# Mutating a nanobody against Sm D2

The target is small nuclear ribonucleoprotein Sm D2: MDAPDYEFSQGPLRLLATAVQQDKKVLVSLRNTHKLVASVKAFDKHCNMVLENVKEFWYDGEDGNKALRERYTAKMFLRGDSVVLVLHHE

The starting nanobody, numbered sequentially: QVQLQESGGGLVQAGGSLRLSCAASGTISSNDLMGWYRQAPGKEREFVAAIVNERYTNYADSVKGRFTISRDNAKNTVYLQMNSLKPEDTAVYYCAVEIIRLRRGIFLQYWGQGTQVTVSS

Predicted structure:
């Protein structure tokens, strides 16, 4: 099965703890529809995160003609209130 | 391809309720994200609620406690129960599906055409 590789039974904090412990990247879906793929250096119980080597991607443009955009940020503080879901990215 | 059709919008008095539905055609996994966004005139589209696997939900603070998202994976349908409606909830409501398979290099985002919700004071 090619479903997203995440577990919701323990919530996003379990995924974040595993990512830090195993030096894994995560995918974070944001409320503005953007996605982040990054290393997690730190997080708290509210899913505030310090991220490194952040690749951000989103669709830009009008419906039907949207283009996928990317941006790189070396270090980012992400507020947990912007997070919709978190997945492992291996 | 996934196509999305919203229904259930309309005009309602403040304090009232509406239930929105969004039926998806095509193949969607229970682990794919389904959600609702809304856009009022002159404003950017904003997040309302999302659900994965019929149980994992996330809500914007402005609707938490008043709106409930649910989905029926057998029918590929997501619902938004909107209670205690306020004039500020007036917007076009869009259904969304996100399909992400990073190992396969797949990131797909689908939107419905929207359904109008108007809350009169």
């Amino acid at each position: 099965m090619d479903a997203p590789d995440y577990e919701f039974s323990q919530g996003p904090l379990r995924l974040l703890a595993t990512a830090v412990q195993q030096d894994k990247k995560v995918l974070v879906s944001l409320r503005n529809t953007h996605k982040l793929v990054a290393s997690v250096k730190a997080f708290d119980k509210h899913c505030n995160m310090v991220l490194e080597n952040v690749k951000e991607f989103w669709y830009d443009g009008e419906d039907g003609n949207k283009a996928l955009r990317e941006r790189y940020t070396a270090k980012m503080f992400l507020r947990g209130d912007s997070v919709v879901l978190v997945l492992h990215h291996e | 391809q996934v196509q999305l059709q919203e229904s259930g919008g309309g005009l309602v008095q403040a304090g009232g309720s509406l239930r929105l539905s969004c039926a998806a055609s095509g193949t969607i996994s229970s682990n794919d994200l389904m959600g609702w966004y809304r856009q009022a005139p002159g404003k950017e589209r904003e997040f309302v609620a999302a659900i994965v696997n019929e149980r994992y939900t996330n809500y914007a603070d402005s609707v938490k406690g008043r709106f409930t998202i649910s989905r029926d994976n057998a029918k590929n349908t997501v619902y938004l129960q909107m209670n205690s409606l306020k004039p500020e909830d007036t917007a076009v409501y869009y259904c969304a599906v996100e399909i992400i398979r990073l190992r396969r290099g797949i990131f797909l985002q689908y939107w419905g055409q929207g359904t109008q919700v108007t809350v009169s004071s």

Every structure and binding effect here comes from computation, not experiment.

1. Mutant L33V+R101S+Q109P is predicted to be affinity-reducing. In the starting template, CDR3's R101 hydrogen-bonds to the backbone of target D2, Q109 rests on target Y59, and CDR1's L33 grazes target V84 and L85. The mutant cannot be placed reliably, so the cause stays open.

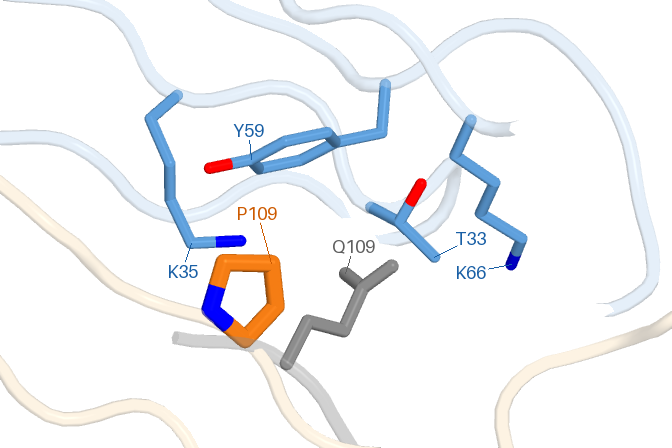
Q109P near target T33, K35, Y59 and K66, with the old side chain gray, the new one orange and the target blue. Dashes in these pictures mark polar contacts in a single prediction; the text goes by what most predictions agree on, which may be fewer bonds.

2. Relative to the template, V52P+Q109L makes a better predicted binder. L109 keeps target Y59 and adds T33, a plausible fit for a nonpolar side chain. In CDR2, P52 keeps target L85 but loses F8. The pose also shifts, bringing binder L33 against target V84. Neither mutation can take sole credit, and both enter the template.

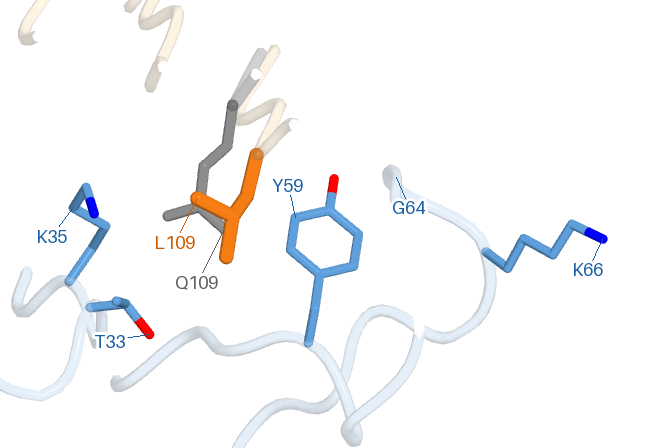
Q109L among target T33, K35, Y59, G64 and K66.

3. Introducing F107W+L108N sharply lowers predicted affinity. CDR3's F107 lay against target L27 and F57. In a shifted pose, the larger tryptophan loses L27 but reaches K35, W58, Y59 and L68, while position 108 still only brushes target Y59. The added contacts do not explain the drop.

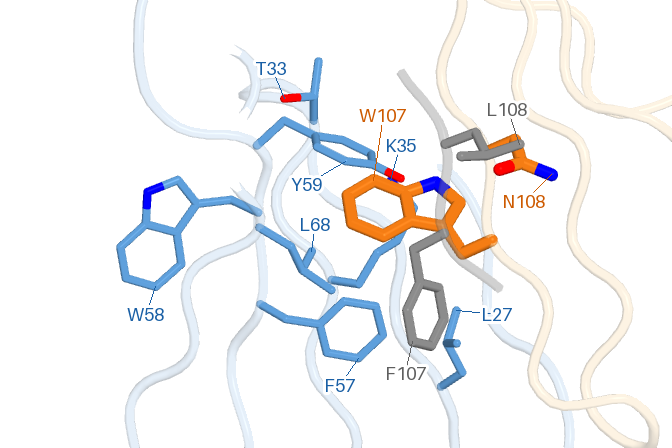
F107W+L108N with target L27, T33, K35, F57, W58, Y59 and L68.

4. With R55G+I106L installed, the binder is expected to be superior. CDR2's R55 barely reached target P4, and glycine makes no lasting contact. CDR3's L106 gains a faint touch on target L68. The pose moves, and binder L102 leaves target H89. These contacts offer no clear reason for the gain, but both mutations carry forward.

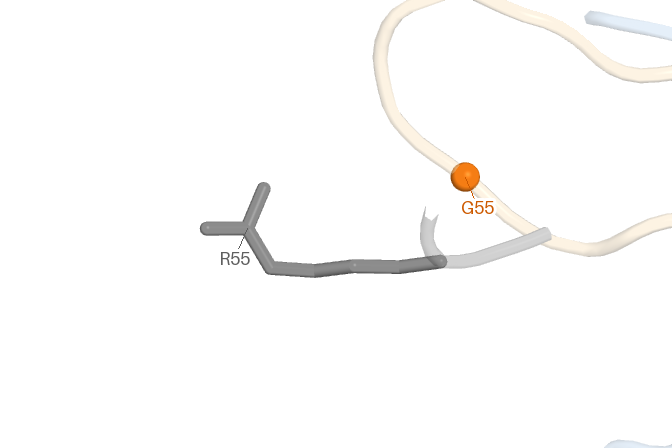
R55G, with the old binder laid onto the new pose and no target residue close enough to draw.

5. In the N58D+F107Y+L109F variant, modelled binding is far weaker than in the template, with no dependable pose. CDR2's N58 hydrogen-bonded to target R31 and the V83 backbone, and aspartate lacks its hydrogen-donating amide. The other mutations enlarge side chains already lying against target Y59. Any of them could be responsible.

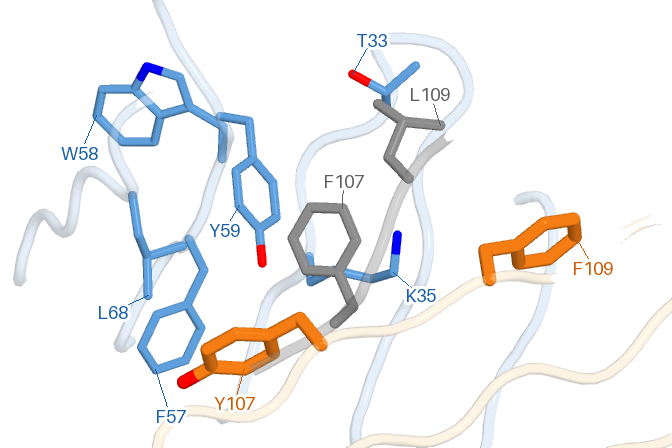
F107Y+L109F with target T33, K35, F57, W58, Y59 and L68.

6. The predicted verdict on P52V+L108T+Y110E is improved binding. Restoring V52 recovers target F8 alongside L85. Nearby, binder Y56 settles against target L85, and both Y56 and N58 hydrogen-bond to the target's V84 backbone. T108 hardly reaches the target and E110 has no steady partner, so a better-seated CDR2 is a plausible but unproven cause. This becomes the template.

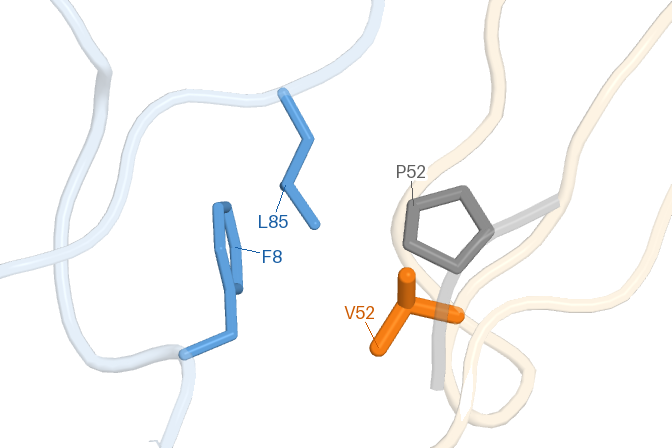
P52V beside target F8 and L85.

7. Mutant L33E+Y56D is classed as strongly affinity-reducing in the prediction. E33 trades target V84 for L85 and a hydrogen bond to target S29. D56 loses the tyrosine's contact with target F8 and its bond to the V84 backbone. Placing carboxylates by this greasy patch probably costs more in shed water than the new bond repays.

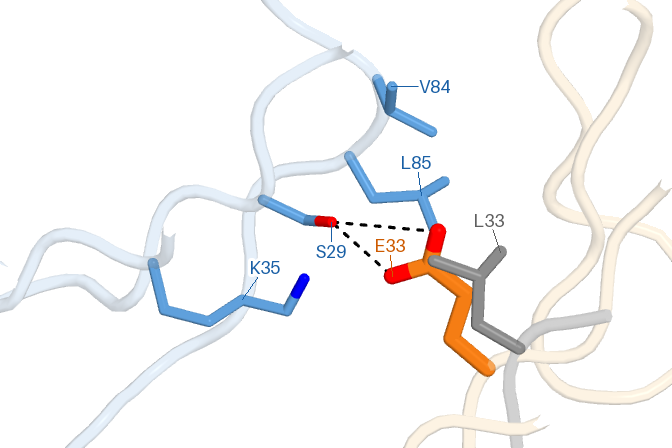
L33E with target S29, K35, V84 and L85.

8. Y56W+I100M+R101H makes a much poorer predicted binder than the template. W56 leaves target F8 and L85 for P12. In CDR3, M100 keeps target L27 and K35 but loses Y6, while H101 gives up the arginine's hold on target A3, P4 and D5. The pose shifts, and weakened contact with this N-terminal segment may be part of the cost.

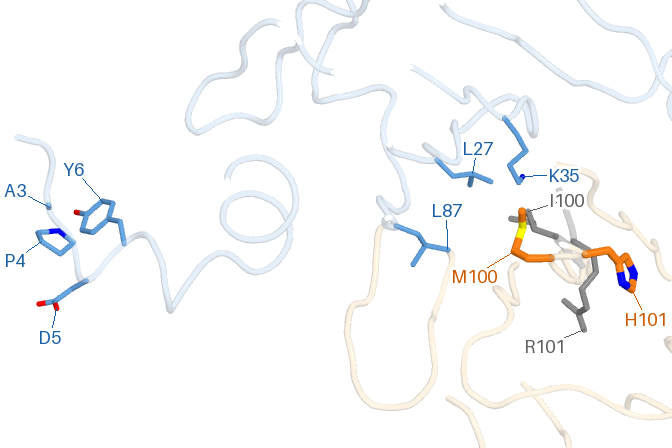
I100M+R101H with target A3, P4, D5, Y6, L27, K35 and L87.

9. Introducing N31G+R104E+T108R greatly lowers computed affinity. In CDR1, G31 loses target P4. CDR3's R104 formed a salt bridge with target D5, whereas glutamate should repel it and finds no partner. R108 merely skims target Y59. Binder I100 and R101 also lose N-terminal contacts, suggesting that the bridge helps hold that segment in place.

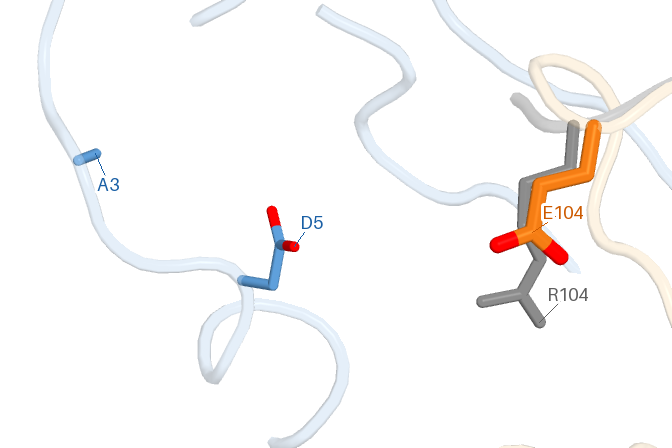
R104E near target A3 and D5.

10. With R101G+R103I installed, the binder is predicted to be far inferior. CDR3's R103 lay along target D5, Y6 and H89 and hydrogen-bonded to the backbones of D5, H88 and H89, linking the target's two ends. Isoleucine's side chain offers no such bonds. In the shifted pose, neither it nor G101 keeps a steady contact.

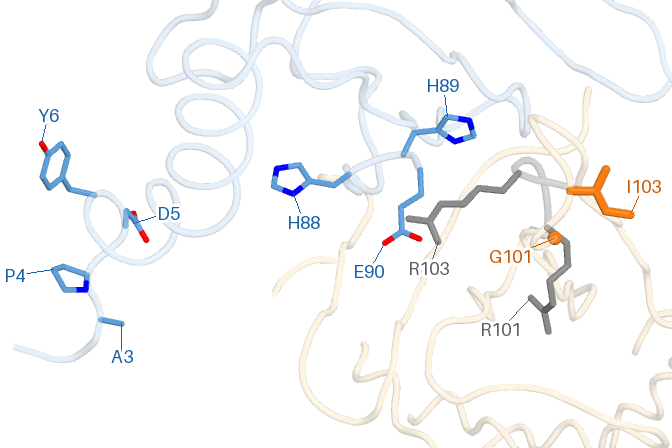
R101G+R103I with target A3, P4, D5, Y6, H88, H89 and E90.

11. In the S29G+A50P variant, predicted binding is much weaker, and no trustworthy pose emerges. CDR1's S29 touched target P4, and CDR2's A50 sat just within reach of target V84. Glycine loosens a backbone and proline constrains it, so altered loop shapes are a possible cause.

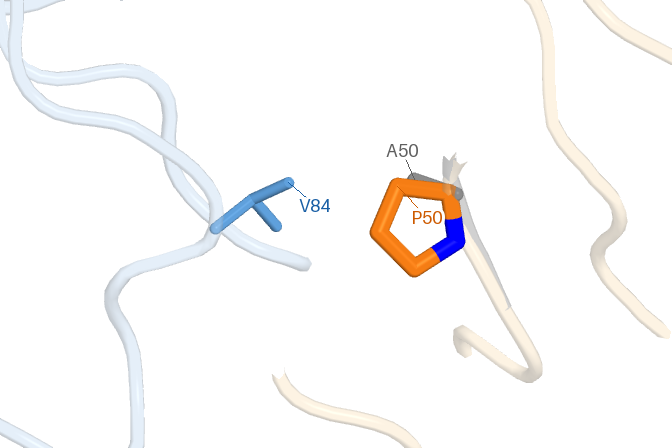
A50P near target V84, with the variant laid onto the earlier design's pose.

12. The computed verdict on S29R+D32S+F107Y is greatly worsened binding. CDR1's S29 and D32 bordered target P4, while F107 nestled among target K35, Y59 and L68. As in mutant 5, a design with Y107 has no reliable pose. The added hydroxyl is a suspect, though it is never tested alone.

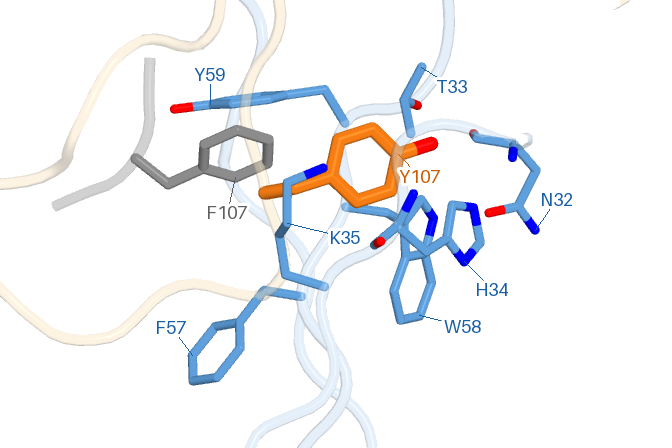
F107Y near target N32, T33, H34, K35, F57, W58 and Y59, with the variant laid onto the earlier design's pose.

13. Mutant Y59A+L102E is predicted to be strongly affinity-reducing. Binder position 59, in CDR2, keeps its hydrogen bond to target R31, which needs only the binder's backbone. CDR3's L102 fitted against target L27, K35 and F57 and made a backbone bond to D5, and glutamate loses all of this. A charge seems ill suited to that largely nonpolar surface, even with lysine nearby.

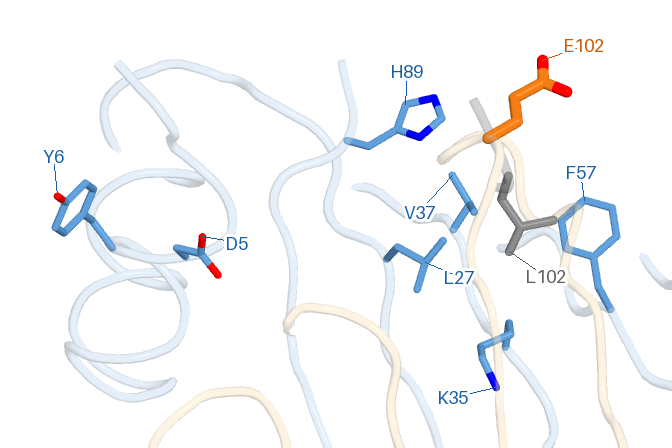
L102E with target D5, Y6, L27, K35, V37, F57 and H89.

14. Relative to the template, I100H+R101L+R104Q makes a far poorer binder in the model. H100 loses target Y6, L27 and K35, L101 loses A3 through D5, and neutral Q104 cannot keep the salt bridge to D5. The pose shifts and binder L102 slips too, suggesting that these CDR3 residues support one another.

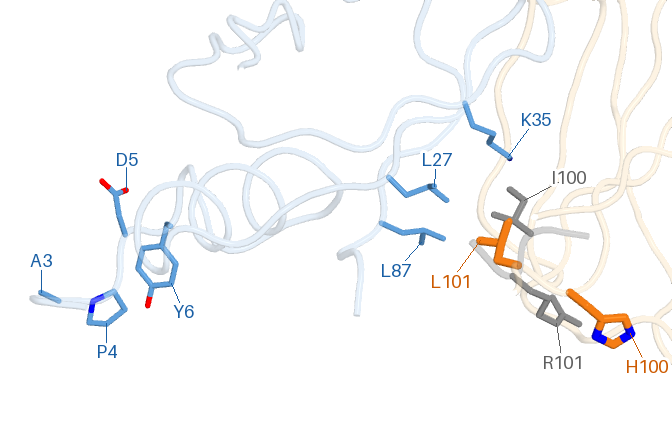
I100H+R101L with target A3, P4, D5, Y6, L27, K35 and L87.

15. Introducing R101V+L109K steeply lowers expected affinity and leaves the pose uncertain. Valine is probably too short to cover target A3 through D5 as R101 did. Lysine brings a positive charge to where L109 met target T33 and Y59 and made a backbone bond to K66, itself positive. Either could contribute.

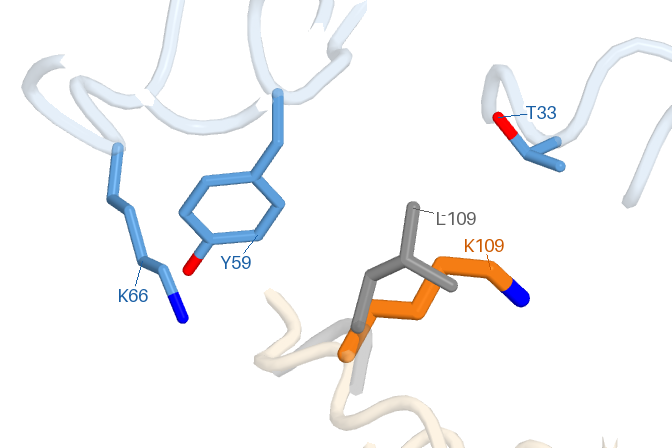
L109K near target T33, Y59 and K66.

16. With R104E+T108R installed, the binder is again predicted to be far inferior. This is mutant 9 without N31G, so the pair suffices for a large drop. The salt bridge to target D5 disappears, and binder I100 and R101 again lose N-terminal contacts. Since position 108 scarcely touches the target, the charge reversal is the likelier cause.

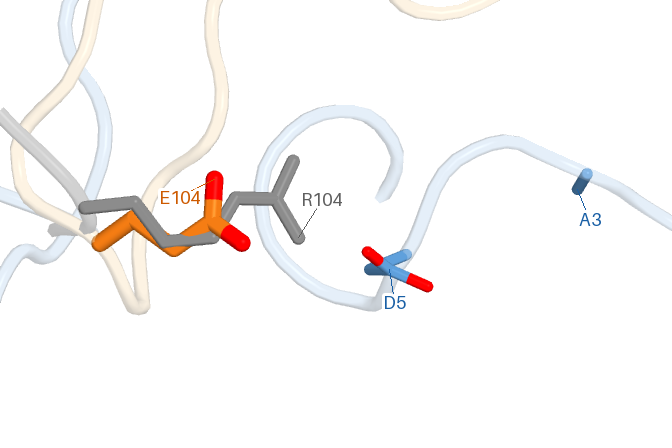
R104E beside target A3 and D5.

17. In the I100F+L102T variant, modelled binding is far weaker. F100 keeps target L27 and K35 and reaches L85 and L87, but loses Y6. T102 has no lasting contact, and binder R101 loses target P4 and D5. The ring's extra reach apparently cannot offset these losses.

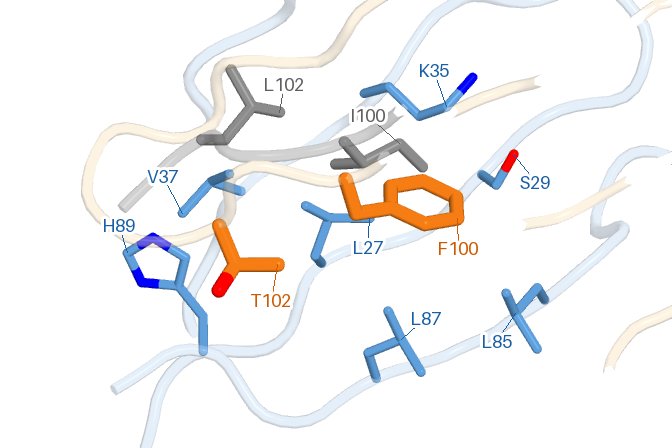
I100F+L102T with target L27, S29, K35, V37, L85, L87 and H89.

18. The predicted verdict on L102T+T108I is worsened binding, though less drastically than in mutant 17. Here T102 keeps target L27 and the backbone bond to D5, and adds a side-chain bond to D5 and contact with H89. It loses target K35 and F57, while I108 has no steady partner. Polar bonding may only partly replace leucine's nonpolar bulk.

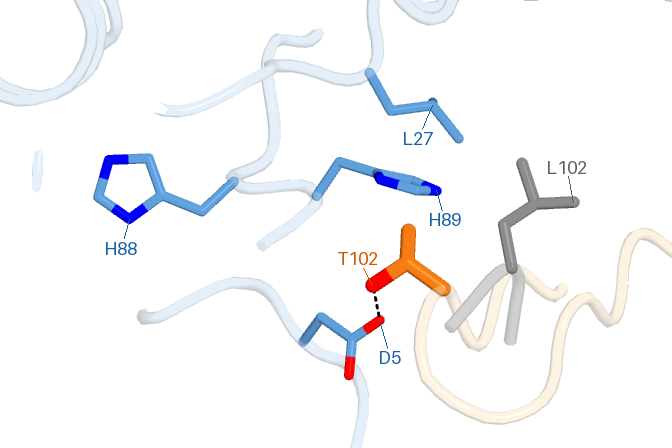
L102T with target D5, L27, H88 and H89, the old binder laid onto the new pose.

19. Mutant A50L+E98S is computed to be strongly affinity-reducing, with no reliable placement. Serine cannot replace the salt bridge between CDR3's E98 and target K35, and leucine may crowd the space by target V84. The two effects cannot be separated.

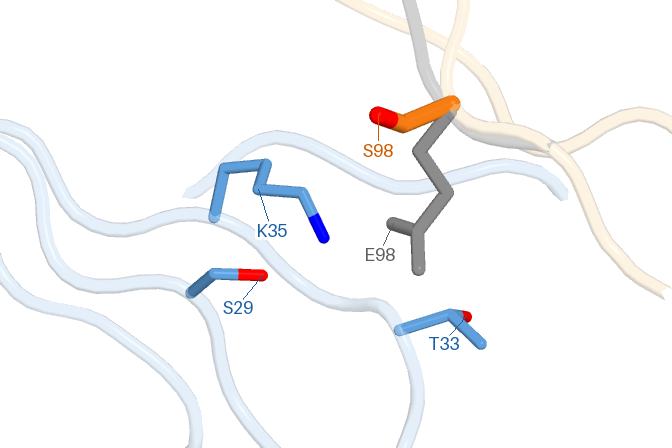
E98S near target S29, T33 and K35, with the variant laid onto the earlier design's pose.

The best design is mutant 6, which differs from the start by R55G+I106L+L108T+Q109L+Y110E. It has a confidently modelled interface and is predicted to bind far better than the starting nanobody.

Its sequence: QVQLQESGGGLVQAGGSLRLSCAASGTISSNDLMGWYRQAPGKEREFVAAIVNEGYTNYADSVKGRFTISRDNAKNTVYLQMNSLKPEDTAVYYCAVEIIRLRRGLFTLEWGQGTQVTVSS

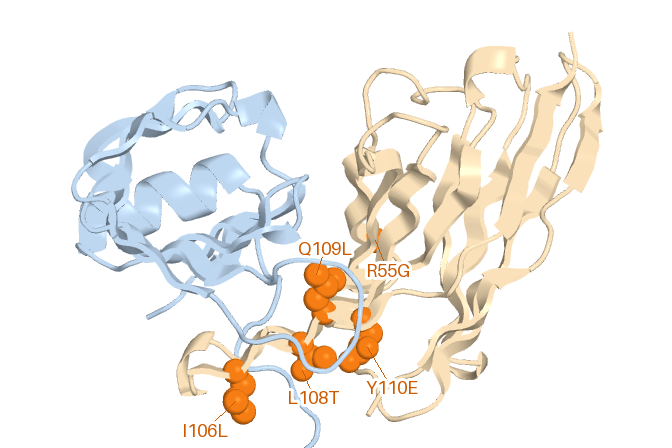
The final complex, with the target pale blue, the binder pale orange and side chains that differ from the start as orange spheres.

So what does Sm D2 want? The predictions, all from combined mutations, favor a CDR3 that pairs nonpolar contact with well-placed charges. Aliphatic I100 and L102 cover target L27 and K35, while F107 and L109 flank target Y59. Arginines at 101, 103 and 104 hold the target's N-terminal segment around D5, and acidic E98 pairs with target K35.

Elsewhere, they favor binder L33, V52 and aromatic Y56 on the target's hydrophobic F8, V84 and L85 patch, with N58's amide bonding to target R31 and the V83 and V84 backbone. They argue against acids at binder positions 33, 56, 102 and 104, replacing the CDR3 arginines, and enlarging A50 or F107. Extra contacts are not enough, especially when they come at the expense of the grip on the target's N-terminus.